Researcher: The target is the Rho termination factor-like N-terminal domain-containing protein from Thermodesulfobacteriales.

Target sequence: MAEEVKEERQAEAPEAQEGGLPPLPKKLEKMTIKELRELALQIPEITGVHGMNKEELISALKKVYGIEEAPRRVGGSMRELKAKIRKFKELAEKARAEKDWERYERYRRLASRFKKRTRKLARAAA

Starting antibody Fv, numbered sequentially along each chain: VH: QVELVQSGAEVKKPGESLKISCKGSGYNFAFYSIGWVRQAPGKGLEWMGEIEPLVSLIEYSPSFQGQVTISADKSISTAYLQWSSLKASDTAMYYCARDQGDSRNLEYWGQGTLVTVSS VL: DIALTQPASVSGSPGQSITISCTGTSSDVGGFDDWSWYQQHPGKAPKLMIYEVSKRPSGVSNRFSGSKSGNTASLTISGLQAEDEADYYCSSEPVIGYYIVFGGGTKLTVL

Predicted complex (target, then binder):
Amino acid sequence: MAEEVKEERQAEAPEAQEGGLPPLPKKLEKMTIKELRELALQIPEITGVHGMNKEELISALKKVYGIEEAPRRVGGSMRELKAKIRKFKELAEKARAEKDWERYERYRRLASRFKKRTRKLARAAA
Amino acid sequence: QVELVQSGAEVKKPGESLKISCKGSGYNFAFYSIGWVRQAPGKGLEWMGEIEPLVSLIEYSPSFQGQVTISADKSISTAYLQWSSLKASDTAMYYCARDQGDSRNLEYWGQGTLVTVSS
Amino acid sequence: DIALTQPASVSGSPGQSITISCTGTSSDVGGFDDWSWYQQHPGKAPKLMIYEVSKRPSGVSNRFSGSKSGNTASLTISGLQAEDEADYYCSSEPVIGYYIVFGGGTKLTVL
Repeated sequence: MAEEVKEERQAEAPEAQEGGLPPLPKKLEKMTIKELRELALQIPEITGVHGMNKEELISALKKVYGIEEAPRRVGGSMRELKAKIRKFKELAEKARAEKDWERYERYRRLASRFKKRTRKLARAAA
Repeated sequence: QVELVQSGAEVKKPGESLKISCKGSGYNFAFYSIGWVRQAPGKGLEWMGEIEPLVSLIEYSPSFQGQVTISADKSISTAYLQWSSLKASDTAMYYCARDQGDSRNLEYWGQGTLVTVSS
Repeated sequence: DIALTQPASVSGSPGQSITISCTGTSSDVGGFDDWSWYQQHPGKAPKLMIYEVSKRPSGVSNRFSGSKSGNTASLTISGLQAEDEADYYCSSEPVIGYYIVFGGGTKLTVL
């Protein structure tokens, strides 16, 4: 059955100003899918709104509103990096004991990669 | 011989989801990172992110964090790049490439997957 | 902001040497590591030409060499040949991040 797609014509009512975006009443992640859809329908740059799930709606709205989560420090804190290095060294020694030389070398490379990150993080902090 | 074979070209509409694939052969897939690189028509290369399949470690470029999902299935030696809602600006060639870990030397490249997003 | 800047184009005649530069933005955050260069012919995937500043992968001609001074990496192509006509991209890993940045690319024309 081809059913009519119900589409709300709410997109133009709040938009007469420069910039053209409705104010956000709360964080996008706290909005229901119905609220997100109603908001997205007011924004002409966003198409296919009725076919979007909640995750898709949030992503589209973040892009239009310019909501970019600030780039997080990738690779974590010094404590987190050192914990990963210890874990990879443990896995390497387990692989060595089992004579799994391919895993041994890979876990050693991973430990080295994270050790390089600790040096980078220390340089950035100085 | 190391080979990366990507899924075929896609023609999609804005708002649709998409998952493209990269299958590695000729090496132990789990032991090498797979990165994804975008190239919009007539534009330069952009690194999107990578996955270390052995430990399921995923890293994204700040420009692509939250915009795509990178994943892998070690049992079939395949990495994936996925969008929940495509935009026209996602029209590009997408390459997978294998790097070697700490230096991220992209020595082996897939043939590319052209994704076209238009009404 | 973190970026790598390349000239938009360079040109040379067959047999000459040319150099393509790649400069990281000035930053209080300690610069860039692990410089690489990629060659891309039209319609093809990029090919790794230089990694770790100056190393060549197996199968890459010794006409291609790489170097670095401060925050600037250079690719030098000696004995220029017609097939060297392509786009060239530098890449590097910023010290403050764990991701690759590509330069904007340089079109090499062989006259």

Modeller: All the structures and binding outcomes we discuss are computed predictions, and none comes from an experiment.

Researcher: What happens with heavy-chain E to W at both positions 52 and 59?

Modeller: The candidate ranks worse, so the starting design remains our template. Heavy-chain E52 forms salt bridges with target R106 and R113, and heavy-chain E59 with target R113 and R117. The mutant has no reliable pose, but bulky, neutral tryptophans cannot replace those charge pairs, which probably explains the loss.

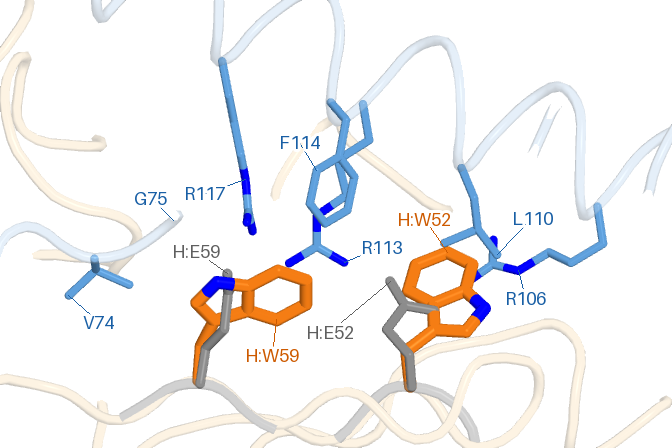
Heavy-chain E to W at positions 52 and 59, overlaid on the template pose near target R106, R113 and R117, with old side chains gray, new ones orange and target residues blue. Each close-up shows one of several predicted models, with close polar atoms joined by dashes; the text follows the consensus of the predictions, so the two can differ.

Researcher: And heavy-chain F to P at position 31, with light-chain P to D at position 94?

Modeller: That is a large predicted loss. Heavy-chain F31 rests against target E102, R103 and R106, and its backbone hydrogen-bonds to that last arginine. The backbone of light-chain P94 bonds to target K120. Moving prolines in or out could reshape either loop, but the new pose is uncertain and neither mutation is isolated.

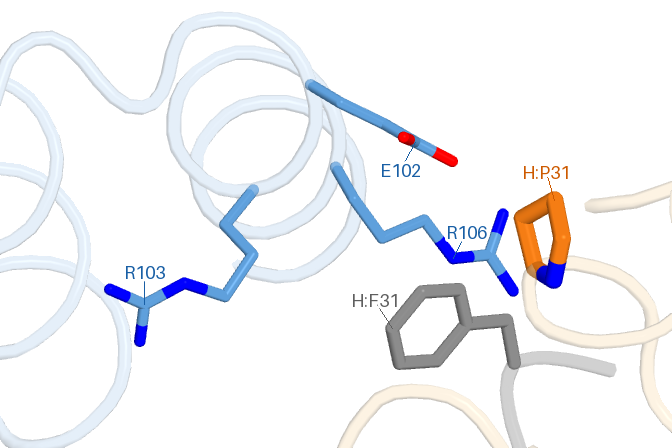
Heavy-chain F to P at position 31, beside target E102, R103 and R106.

Researcher: What about heavy-chain D to A at position 102 and R to A at position 104?

Modeller: It is predicted to bind worse. Heavy-chain D102 lies against target R113, while heavy-chain R104 sits near the like charges of target R113 and R117. Any relief from repulsion apparently fails to offset trimming both side chains, though there is no dependable structure to show why.

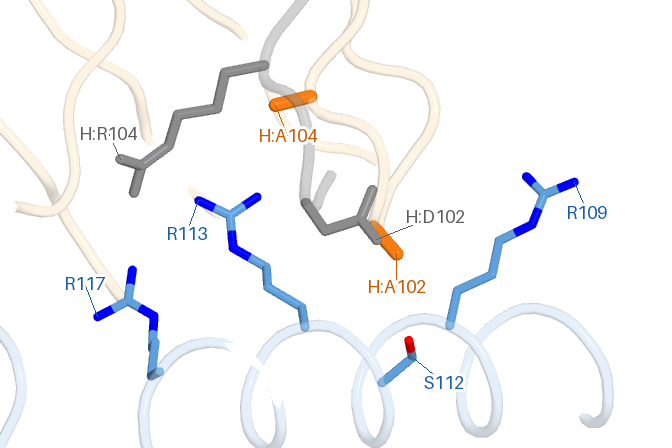
Heavy-chain D to A at position 102 and R to A at position 104, near target R113 and R117.

Researcher: How does heavy-chain D to E at position 102 fare alone?

Modeller: It ranks about the same, and the template stays. The longer acid meets target S112 instead of R113. Elsewhere, light-chain I96 gains contact with target A124 and light-chain D33 loses its salt bridge to target R123, changes that may cancel out.

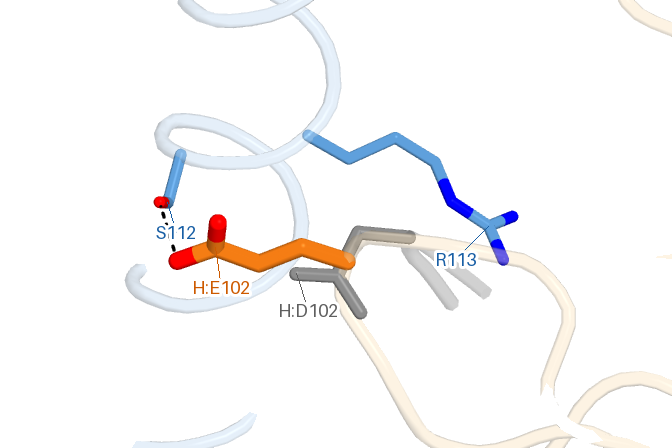
Heavy-chain D to E at position 102, with target S112 and R113.

Researcher: And heavy-chain F to W at position 31?

Modeller: A predicted loss, with no trustworthy placement on the target. Tryptophan is still aromatic, so its larger ring may simply fit poorly where phenylalanine meets target E102, R103 and R106.

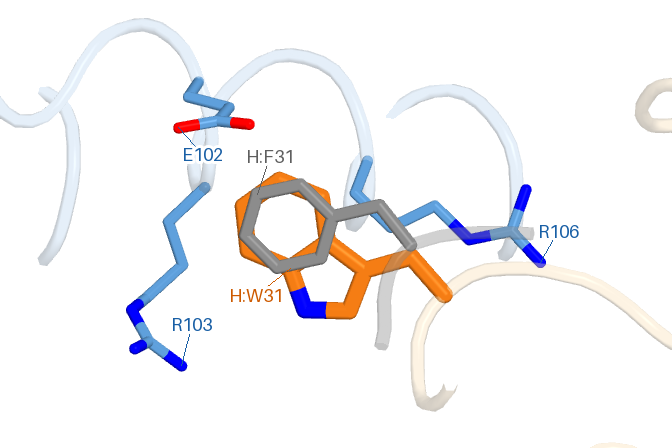
Heavy-chain F to W at position 31, beside target E102, R103 and R106.

Researcher: Suppose we take heavy-chain D to G at position 102 and R to Q at position 104.

Modeller: This ranks worse, and its pose is unresolved. Glycine removes the side chain touching target R113 and may loosen CDR-H3, while glutamine removes the positive charge near target R113 and R117. As with the alanines, neutralizing both positions does not pay.

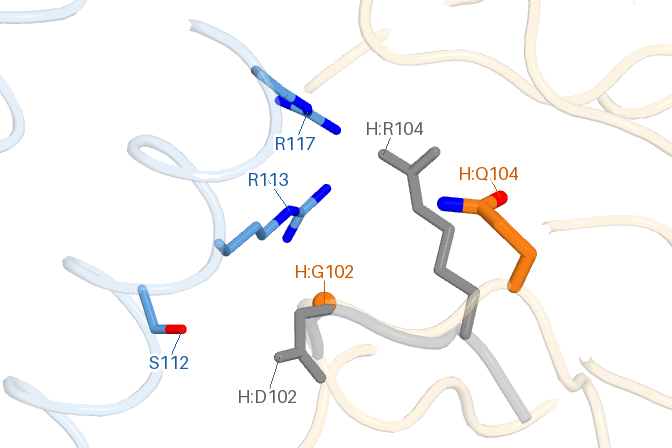
Heavy-chain D to G at position 102 and R to Q at position 104, near target S112, R113 and R117.

Researcher: What if heavy-chain F to W at position 31 accompanies light-chain G to L at position 97?

Modeller: The pair is predicted to bind worse. The backbone of light-chain G97 hydrogen-bonds to target K120, and leucine might disturb that geometry. However, no convincing pose emerges, and the tryptophan already loses alone, so leucine's effect is unknown.

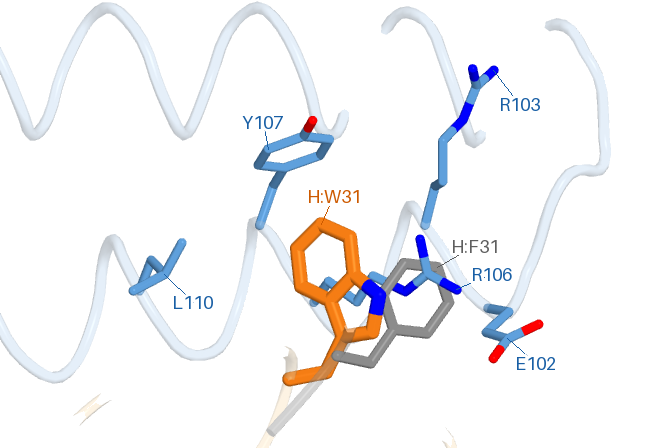
Heavy-chain F to W at position 31, among target E102, R103, R106, Y107 and L110.

Researcher: How about heavy-chain F to L at position 31, S to A at position 33 and E to D at position 52?

Modeller: A predicted gain, and all three enter the template. Heavy-chain L31 still touches target E102 and R103 and keeps the backbone bond to target R106, which heavy-chain A33 only grazes. Heavy-chain D52 retains the salt bridge to target R106 but gives up target R113 and L110.

As the pose shifts, heavy-chain D102 gains a hydrogen bond to target S112 and a salt bridge to target K116. Heavy-chain N28 loses its bond to target E102, and light-chain D33 its bridge to target R123. The smaller side chains may let the antibody settle better, but none earns individual credit.

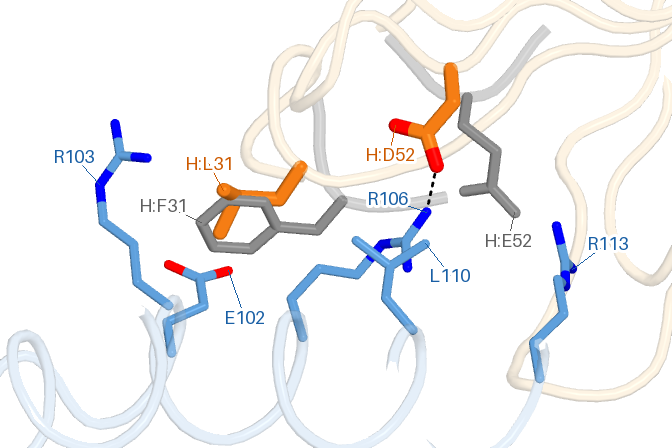
Heavy-chain F to L at position 31 and E to D at position 52, near target E102, R103, R106 and R113.

Researcher: Consider heavy-chain L to V at position 57 and D to W at position 99, plus light-chain E to Q at position 93.

Modeller: That ranks far worse and cannot be placed reliably. Heavy-chain L57 only brushes target F114, but heavy-chain D99 pairs with target R113 and light-chain E93 with target K120. Removing those acids from such a basic site is the likely cost.

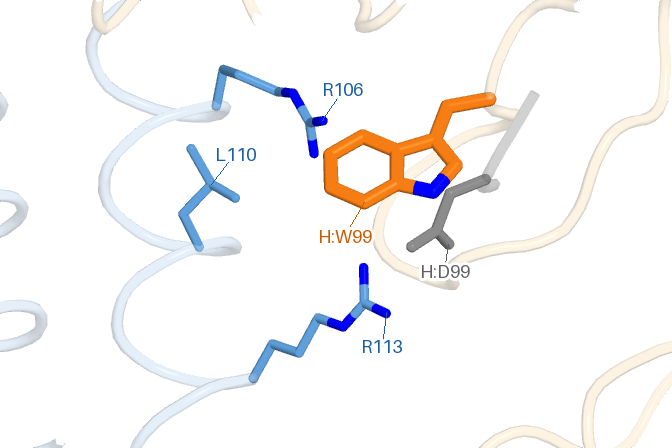
Heavy-chain D to W at position 99, with target R106, L110 and R113.

Researcher: What of heavy-chain Q to Y at position 100 and D to P at position 102, with light-chain Y to I at position 98?

Modeller: The result is a predicted loss. Heavy-chain Y100 gains a hydrogen bond to target R109, and light-chain I98 touches target V74 as well as R117. But heavy-chain P102 lacks the aspartate's hydrogen bond to target S112 and salt bridge to target K116. In the shifted pose, light-chain D34 replaces light-chain E52 at that lysine. The lost bonds or proline's rigidity may outweigh the additions.

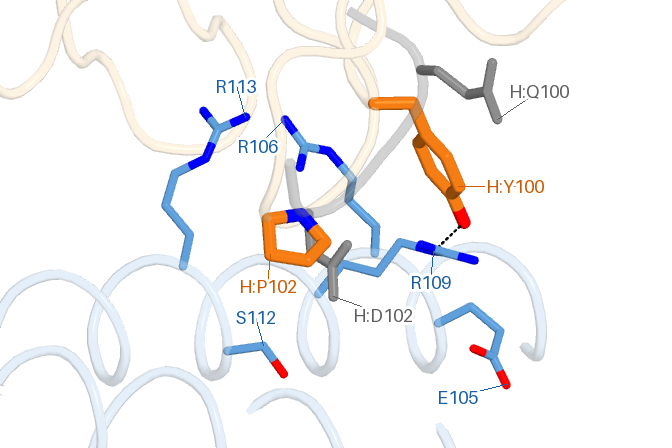
Heavy-chain Q to Y at position 100 and D to P at position 102, near target R109, S112 and R113, with the template overlaid on the new pose.

Researcher: And heavy-chain D to Y at position 102 by itself?

Modeller: It is predicted to bind better and becomes the template. Tyrosine lies along target S112, R113 and K116, with a backbone hydrogen bond to the arginine. The pose moves, and target K116 trades its bridges with heavy-chain D102 and light-chain E52 for light-chain D33 and D34, also meeting light-chain F32. The ring plausibly covers the helix while other acids satisfy the charge.

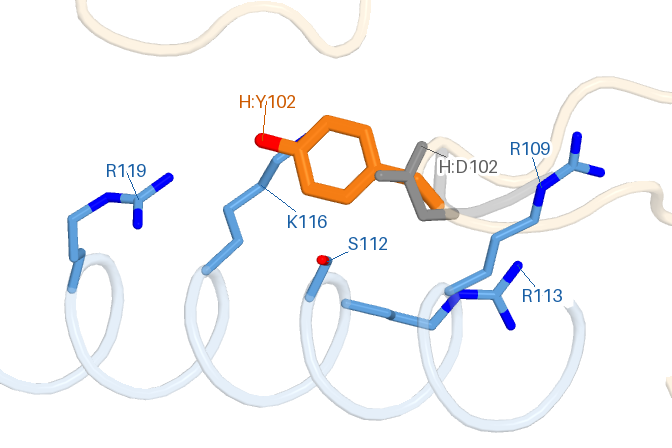
Heavy-chain D to Y at position 102, beside target R109, S112, R113 and K116.

Researcher: What comes of heavy-chain Q to M at position 100 and Y to Q at position 102, with light-chain Y to T at position 98?

Modeller: The combination ranks worse. Heavy-chain M100 preserves a backbone bond to target R109, but heavy-chain Q102 merely skims the helix. Light-chain T98 keeps target R117 while losing target G75, and light-chain D33 lets go of target K116. Giving up both rings probably leaves the interface less snug.

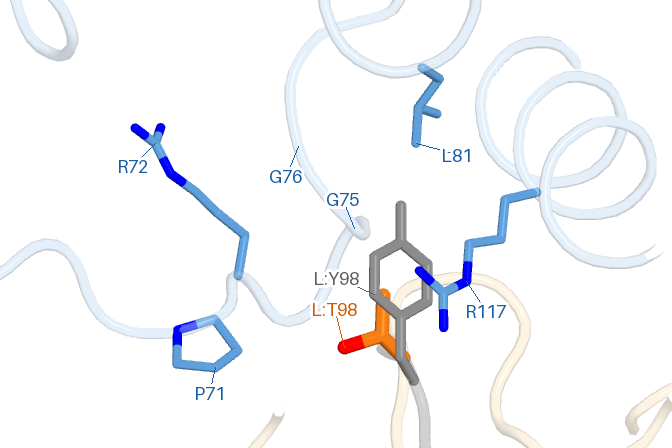
Light-chain Y to T at position 98, near target G75, L81 and R117.

Researcher: How about heavy-chain D to E at position 99 with light-chain Y to F at position 98?

Modeller: This ranks better, and both mutations carry forward. Heavy-chain E99 bridges to target R106 as well as R113, and light-chain F98 adds target L81 to its contacts with target G75 and R117. A longer acid suits reaching between arginines, and a ring without a hydroxyl suits leucine, so either could contribute. The pose also shifts, with heavy-chain N28, L31 and L54 gaining contacts as heavy-chain Y32 and Q100 lose some.

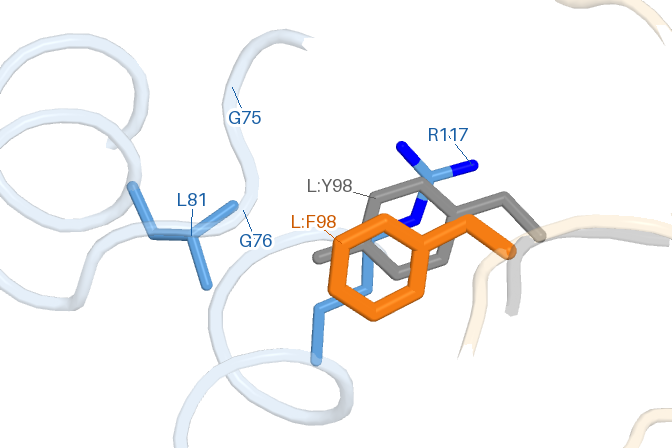
Light-chain Y to F at position 98, near target G75, L81 and R117.

Researcher: And heavy-chain L to S at position 57 with R to E at position 104?

Modeller: Predicted binding is far worse. Heavy-chain E104 turns a like-charge encounter into a salt bridge with target R113, but heavy-chain S57 loses leucine's contact with target F114. The antibody moves, undoing the recent gains at heavy-chain N28, L31 and L54. Lost hydrophobic contact may be responsible, or the arginine may matter in a way its contacts do not reveal.

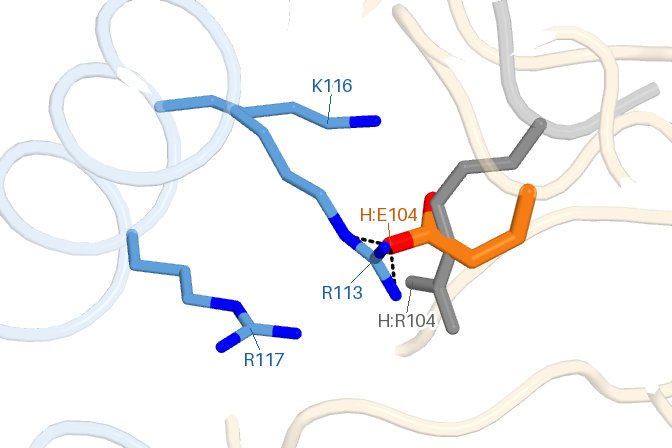
Heavy-chain R to E at position 104, with target R113, K116 and R117.

Researcher: What about heavy-chain S to T at position 103 with light-chain P to D at position 94?

Modeller: They give a predicted gain and join the template. Heavy-chain T103, like the serine, hardly reaches target R113. Light-chain D94 has no stable contact, where proline grazed target K120. The pose adjusts and light-chain F98 meets that lysine, but the mutated residues' own contacts do not explain the gain.

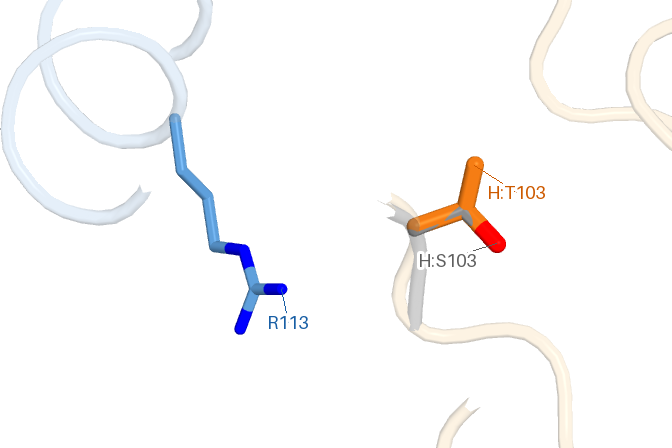
Heavy-chain S to T at position 103, near target R113, with the previous template overlaid on the new pose.

Researcher: Which candidate is best overall?

Modeller: That one, which ranks far better than the start and has a confidently predicted interface. It carries heavy-chain L31, A33, D52, E99, Y102 and T103, and light-chain D94 and F98.

Its sequence: VH: QVELVQSGAEVKKPGESLKISCKGSGYNFALYAIGWVRQAPGKGLEWMGEIDPLVSLIEYSPSFQGQVTISADKSISTAYLQWSSLKASDTAMYYCAREQGYTRNLEYWGQGTLVTVSS VL: DIALTQPASVSGSPGQSITISCTGTSSDVGGFDDWSWYQQHPGKAPKLMIYEVSKRPSGVSNRFSGSKSGNTASLTISGLQAEDEADYYCSSEDVIGFYIVFGGGTKLTVL

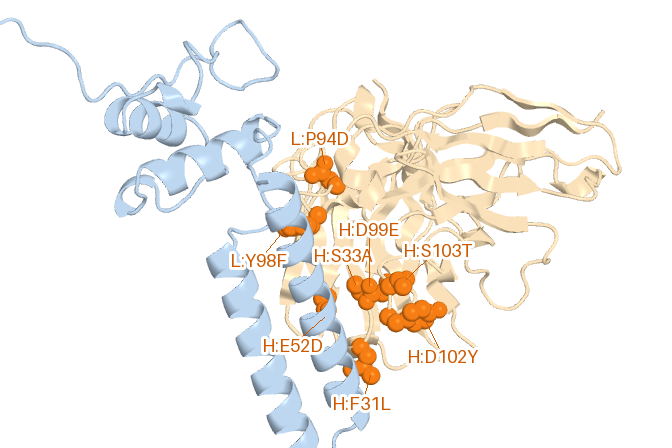
The final complex, with the target pale blue, the binder pale orange and side chains that differ from the start as orange spheres.

Researcher: So what does this target want from a binder?

Modeller: The predictions favor well-placed acids along its basic helical surface: heavy-chain D52 and E99 at target R106, heavy-chain E99 also at target R113, and heavy-chain E59 at target R117. Light-chain D34 pairs with target K116 and K120, and light-chain E93 with the latter.

Around those charges, they favor nonpolar contact from heavy-chain L54, V55 and L57 across target F88, Y107, L110 and F114, plus aromatic rings at heavy-chain position 102 and light-chain position 98. Only heavy-chain Y102 has its benefit isolated, although it ends up against target R109. Heavy-chain position 31 accommodates leucine or phenylalanine, while tryptophan is best avoided.

The predictions also discourage swapping bridging acids for bulky neutral residues or stripping away the rings and leucines, though that evidence comes from combined mutations. Be wary of replacing heavy-chain R104 just because it faces like charges, since every candidate that does so ranks worse.